# Substitution analysis of a nanobody designed against PqqD

The target was the pyrroloquinoline quinone biosynthesis peptide chaperone PqqD from Alphaproteobacteria.

Target sequence: MTALRERAVVSLRSVPSLPKHVRIQYDPLRQAFAVLSPEKIFWPNDVSLDILRRCDGRSTVGDIIAGLAADYEAEQEAVATDVIAFLQEWSDKLLVRL

Starting nanobody (VHH), numbered sequentially: EVQLVESGGGLVQPGGSLRLSCAASGFVLRFYDVHWVRQAPGKGLEWIGRIDTKGTTDYAPSLKSLVTISRDNSKNTLYLQMNSLRAEDTATYYCVRNSRADNDEVFDHWGQGTTVTVSS

Folding the sequences together gives this model.
Amino acid sequence: MTALRERAVVSLRSVPSLPKHVRIQYDPLRQAFAVLSPEKIFWPNDVSLDILRRCDGRSTVGDIIAGLAADYEAEQEAVATDVIAFLQEWSDKLLVRL
Amino acid sequence: EVQLVESGGGLVQPGGSLRLSCAASGFVLRFYDVHWVRQAPGKGLEWIGRIDTKGTTDYAPSLKSLVTISRDNSKNTLYLQMNSLRAEDTATYYCVRNSRADNDEVFDHWGQGTTVTVSS
């Protein structure tokens, strides 16, 4: 039983991590962080990077939301909607493991 | 639902100033790079500038001394201040949101635009 057959759905209790084939890497020429995957390079903005860096395989999505809401002084419900949507899209692209 | 609504356009005399607003709803404005673009009658789209998630701004070189982009996070609103307006600044002005889910330079949401007319 080795194939992914179901969409992994983000929940507040999910503990996201980066798959082994995905890396965040600094590019000194662009002075920016890239997300490297086997087929594509992504150039996420700073908030996207902050989300991805918190995907450490130890923090829940709820923890990530609370931390970002505090850091950005933003309303927690709005941050929750944003983070859940971001993580769902990146999980669907196999860039985040839930 | 993600929405961007521009306002503050109108008739202004040459040499005048105007501040445009872009009210965002359905998303946290400061989490996205957001841009102002304009389209003069009968012409293509012209990029004015952007503000990033850190509040750092970047402008088209020809407009750098004439415009200022700012953001009020408590109101979830983006602003464009324009000074020393001339007839060639007559255009419809749009605020646009950069996608975060794809690579750079993909605008995923546009406002309906607000029209500025610079005339005597």

All structures and effects on binding described here were computational predictions, not measurements.

(1) With binder Thr53 to Lys in CDR2, predicted binding ended up weaker than that of the starting design, which remained the baseline. Thr53 had rested against target Val47, whereas the lysine could not be placed reliably. A long, charged side chain may have been a poor partner for this small hydrophobic contact.

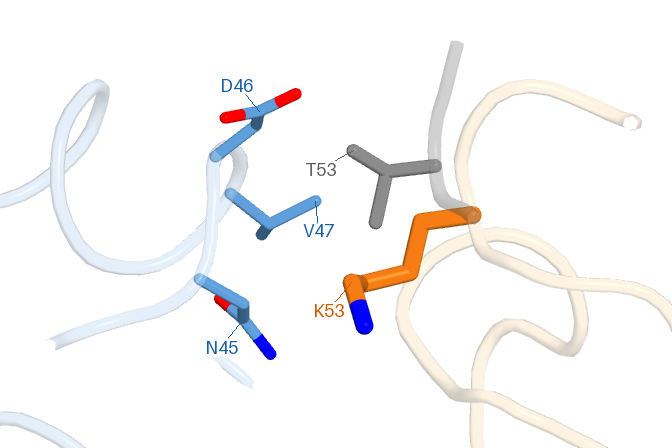
Binder Thr53 to Lys, with the old side chain in gray, the new one in orange, and target Asn45, Asp46 and Val47 in blue. Throughout, dashed lines are the polar contacts of just the one model drawn; the text goes by what most predictions agree on, which may be fewer bonds.

(2) Modelled binding with Arg100 to Met in CDR3 improved, and this variant became the baseline. Arg100 had contacted target Asn45 and formed a salt bridge with target Asp82. Met100 instead packed against target Val47 and Ser48, with backbone hydrogen bonds to Asn45 and Ser48. Binder Val28 and Tyr32 also gained contacts with target Asp82, as did binder Ala101 with target Trp90. A flexible nonpolar side chain apparently seated the loop well enough to outweigh the lost charge pair.

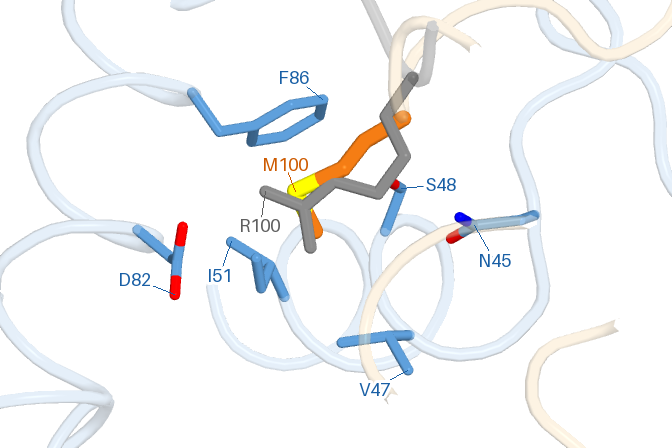
Binder Arg100 to Met, with target Asn45, Val47, Ser48 and Asp82.

(3) Given Asp104 to Gly in CDR3, the variant was expected to bind about as well as the baseline, and it was not retained. Asp104 had formed a salt bridge with target Arg30 and lain against target Trp43, while glycine made no consistent contact. Binder Met100 and Asp102 also lost contacts, although binder Val28 gained one with target Val79. These changes, mostly losses, did not explain the neutral result.

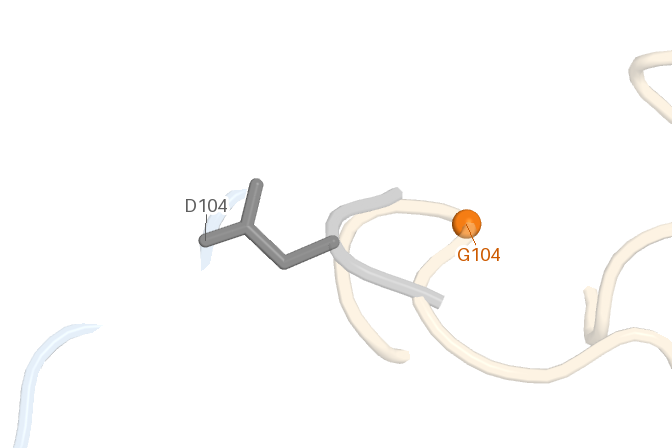
Binder Asp104 to Gly, with the old binder superimposed on the new pose and no target residue near enough to be drawn.

(4) For Phe31 to Ser in CDR1, the binder was predicted to bind far worse. The phenylalanine had sat among target Val47, Tyr72, Val79 and Asp82, with its backbone hydrogen-bonded to target Asn45. Serine had no well-defined position and was probably too small and polar to fill this largely hydrophobic pocket.

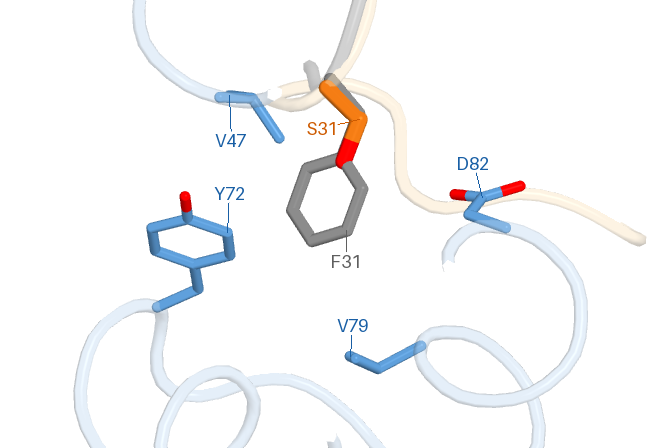
Binder Phe31 to Ser, with target Val47, Tyr72, Val79 and Asp82.

(5) Computed binding with Ala101 to Leu in CDR3 held, leaving the baseline unchanged. Alanine had touched target Phe86 and Trp90, whereas leucine reached target Phe42, Glu89, Trp90 and Lys93. The backbone hydrogen bond between binder Met100 and target Asn45 disappeared, so a shift in the loop may have offset the broader packing.

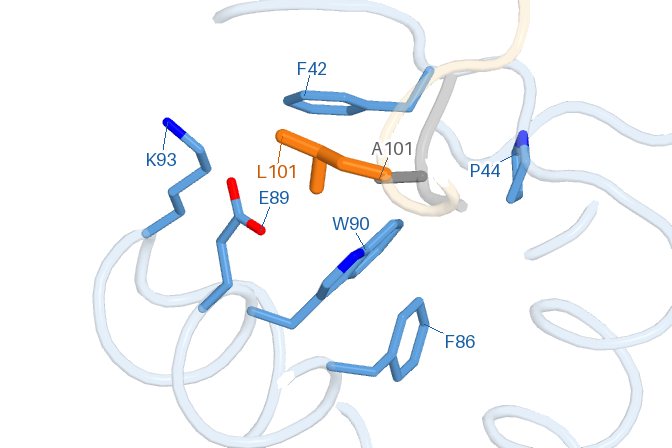
Binder Ala101 to Leu, with target Phe42, Phe86, Glu89, Trp90 and Lys93.

(6) With Phe31 to Met, the variant was expected to roughly match the baseline in binding, and Phe31 was kept. Methionine preserved the backbone hydrogen bond to target Asn45 and the packing against target Val47, Val79 and Asp82, but not Tyr72. This suggested that the pocket needed hydrophobic bulk more than an aromatic ring.

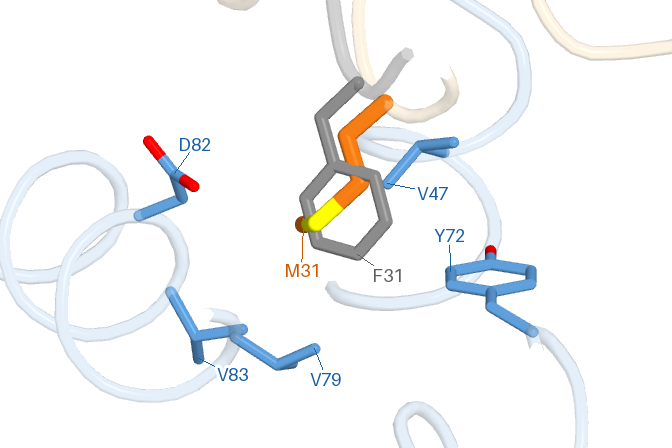
Binder Phe31 to Met, with target Val47, Tyr72, Val79, Asp82 and Val83.

(7) As for Phe31 to Tyr, modelled binding ended up much weaker. Unlike phenylalanine, tyrosine could not be confidently located in the pocket between target Val47 and Val79. Because the residues differ only by a hydroxyl, the pocket probably offered that group too little room or no hydrogen-bonding partner.

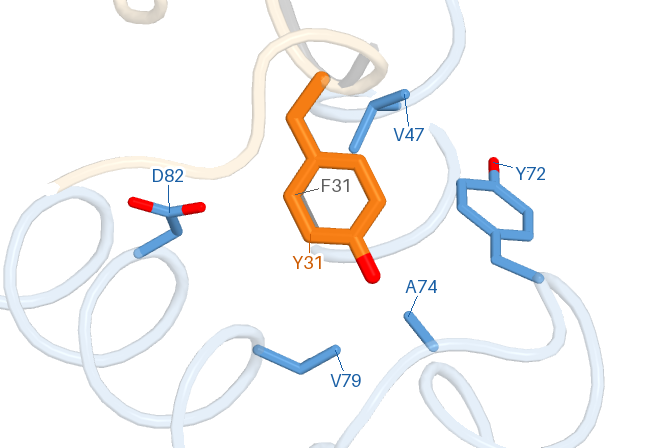
Binder Phe31 to Tyr, with target Val47, Tyr72, Ala74, Val79 and Asp82.

(8) Predicted binding with Phe31 to Val worsened. The placement of valine was uncertain, leaving no clear replacement for the phenylalanine contacts. Although nonpolar, this short, branched side chain presumably could not span the pocket as phenylalanine and methionine had.

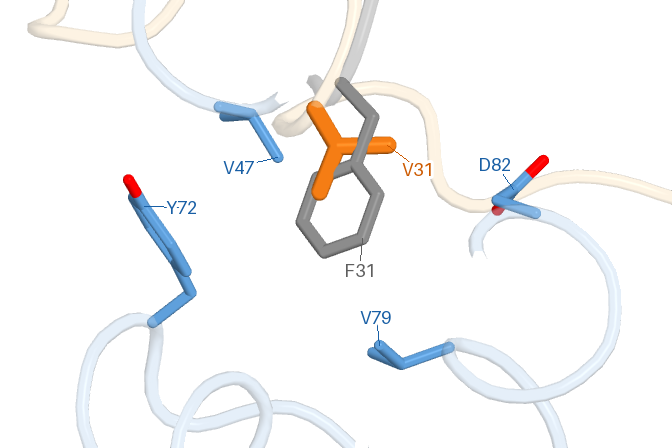
Binder Phe31 to Val, with target Val47, Tyr72, Val79 and Asp82.

(9) Given Thr53 to His, the variant was expected to fall short of the baseline in binding. In that baseline, Thr53 lay against target Asn45 and Val47, whereas histidine took no dependable position. Together with the lysine result, this suggested that the site accommodated larger polar side chains poorly.

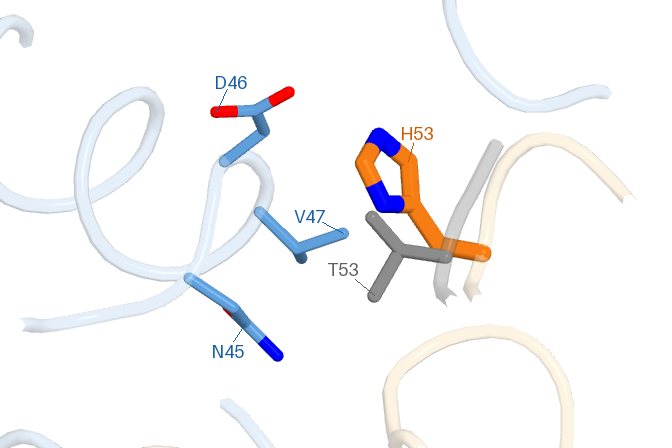
Binder Thr53 to His, with target Asn45, Asp46 and Val47.

(10) For Gly26 to Leu in CDR1, the binder was predicted to bind about as well as before, and the substitution was not adopted. Glycine had only grazed target Thr81, and leucine remained in marginal contact with target Ala78 and Thr81. Although binder Val28 gained packing against target Ala74 and Val79, position 26 seemed too peripheral to contribute much.

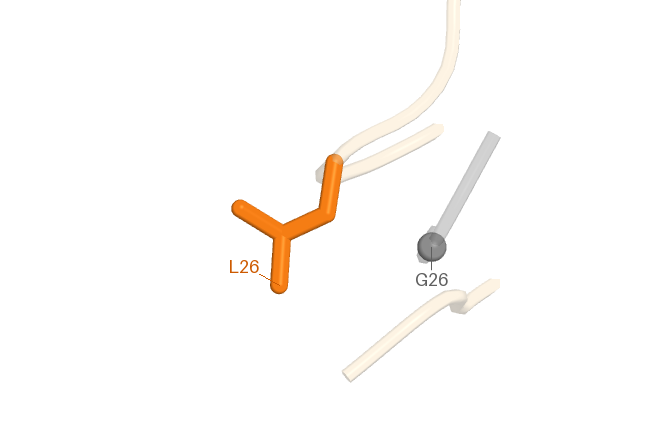
Binder Gly26 to Leu, with no target residue near enough to be drawn.

(11) Computed binding with Val28 to Phe in CDR1 improved, and the substitution joined Met100 in the baseline. Valine had packed against target Ala78 and Asp82. Phenylalanine kept the backbone hydrogen bond to Asp82 and extended to target Ala74 and Val79. The larger ring plausibly buried more of this nonpolar patch.

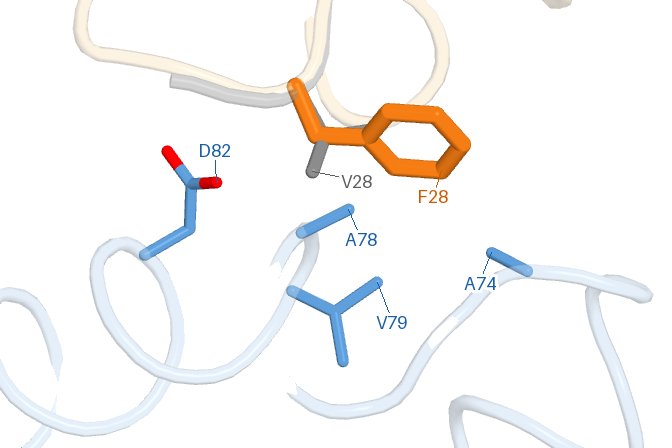
Binder Val28 to Phe, with target Ala74, Ala78, Val79 and Asp82.

(12) With Ala101 to Ser, the variant was expected to surpass the baseline in binding, and it was carried forward. Alanine had offered only packing, against target Phe86 and Trp90. Serine stayed against Trp90 and hydrogen-bonded to target Glu89 and Trp90, while binder Asp104 lost its contact with target Trp43. The gain probably came from a hydroxyl that reached polar partners with little added bulk.

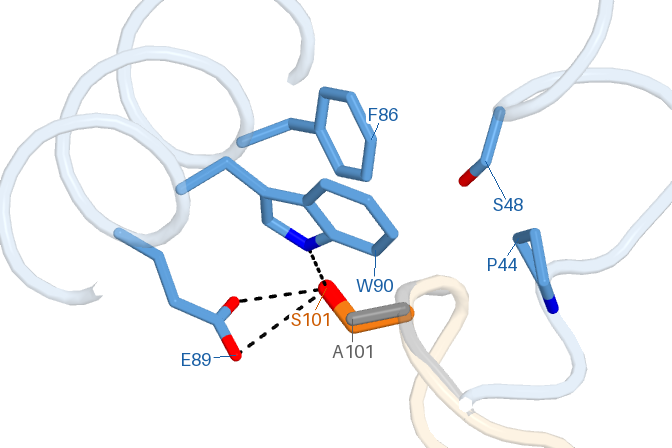
Binder Ala101 to Ser, with target Phe86, Glu89 and Trp90.

(13) As for Asn103 to Pro in CDR3, predicted binding ended up far weaker. The backbone of Asn103 had hydrogen-bonded to that of target Trp43, whereas proline merely rested against this residue. Binder Asp102 lost its contacts with target Phe42 and Trp43, and binder Phe28 no longer touched target Ala78, as it had in the current baseline. Proline lacks an amide hydrogen and restricts the backbone, which likely disrupted the pairing between the chains.

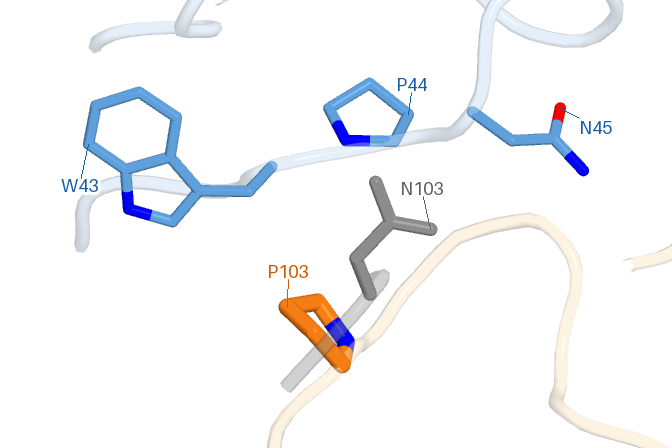
Binder Asn103 to Pro, with target Trp43, Pro44 and Asn45.

(14) Modelled binding with Lys54 to Arg in CDR2 was essentially unchanged, and Lys54 was kept. Each residue formed a salt bridge with target Asp46, so either positively charged group appeared to serve.

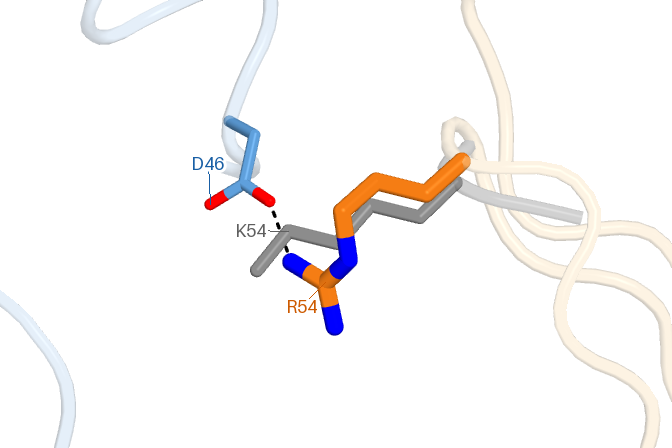
Binder Lys54 to Arg, with target Asp46.

(15) Given Asn103 to Phe, the variant was expected to bind less well than the baseline. Phenylalanine gave up the backbone hydrogen bond with target Trp43 and lay against target Phe42, Glu89, Trp90, Lys93 and Leu95. Salt bridges from binder Asp102 and Glu105 to target Lys40, and from binder Asp104 to target Arg30, were lost. The new packing apparently did not repay the disruption of the loop's polar contacts.

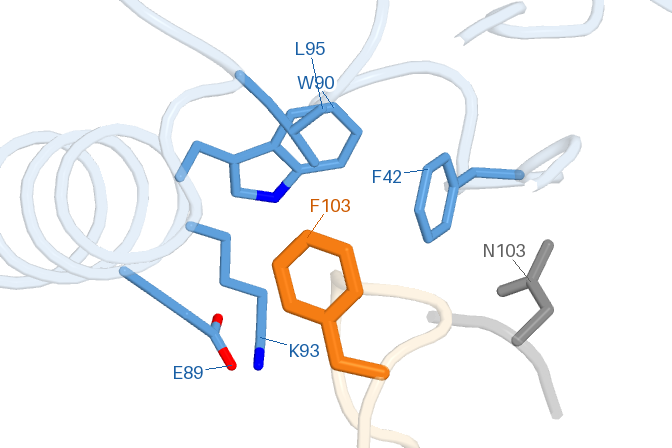
Binder Asn103 to Phe, with the old binder superimposed on the new pose beside target Phe42, Glu89, Trp90, Lys93 and Leu95.

(16) For Ser101 to Phe, the binder was predicted to bind far worse. Phenylalanine still touched target Glu89 and Trp90 but could not reproduce serine's hydrogen bonds. Elsewhere, binder Asp104 regained contact with target Trp43, and binder Phe28 lost contact with target Ala78. Since leucine had been tolerated in place of alanine, size alone was an unlikely cause, and the missing hydroxyl and rigid ring may both have contributed.

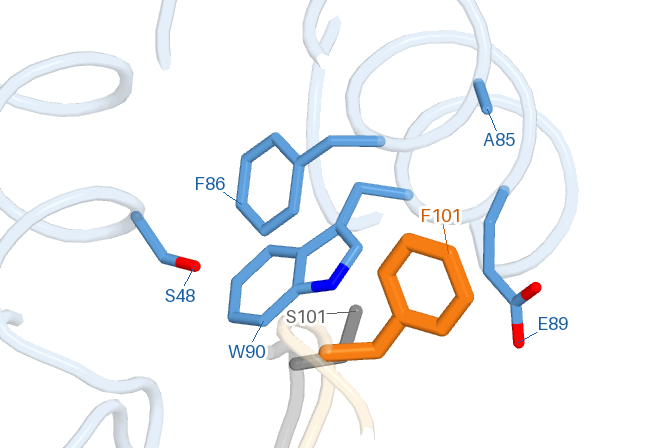
Binder Ser101 to Phe, with target Ser48, Ala85, Phe86, Glu89 and Trp90.

The best design was variant 12, which combined Val28 to Phe, Arg100 to Met and Ala101 to Ser. It was predicted to bind far better than the starting nanobody, although its interface was modelled with only moderate confidence.

Final sequence: EVQLVESGGGLVQPGGSLRLSCAASGFFLRFYDVHWVRQAPGKGLEWIGRIDTKGTTDYAPSLKSLVTISRDNSKNTLYLQMNSLRAEDTATYYCVRNSMSDNDEVFDHWGQGTTVTVSS

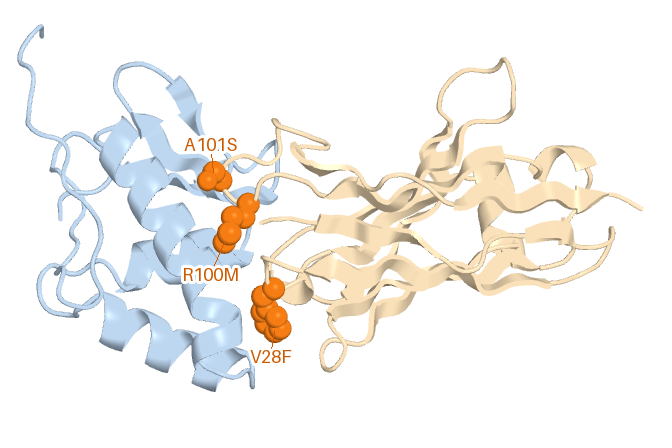
The final complex, with the target in pale blue, the binder in pale orange and side chains differing from the starting design as orange spheres.

Overall, the predictions favored large nonpolar side chains in CDR1: phenylalanine at binder position 28, over target Ala74, Ala78 and Val79, and phenylalanine or methionine at 31, between target Val47 and Val79. In CDR2, they favored a compact threonine at 53 and accepted lysine or arginine at 54, opposite target Asp46. In CDR3, they favored methionine at 100, against target Val47 and Ser48, and a small hydrogen-bonding serine at 101, facing target Glu89 and Trp90. They also favored keeping binder Asn103, whose backbone paired with target Trp43 while nearby acidic binder residues met target Lys40 and Arg30. The predictions disfavored short or hydroxyl-bearing side chains at 31, lysine or histidine at 53, phenylalanine at 101, and substitutions at 103 that broke the backbone pairing, even when these added packing.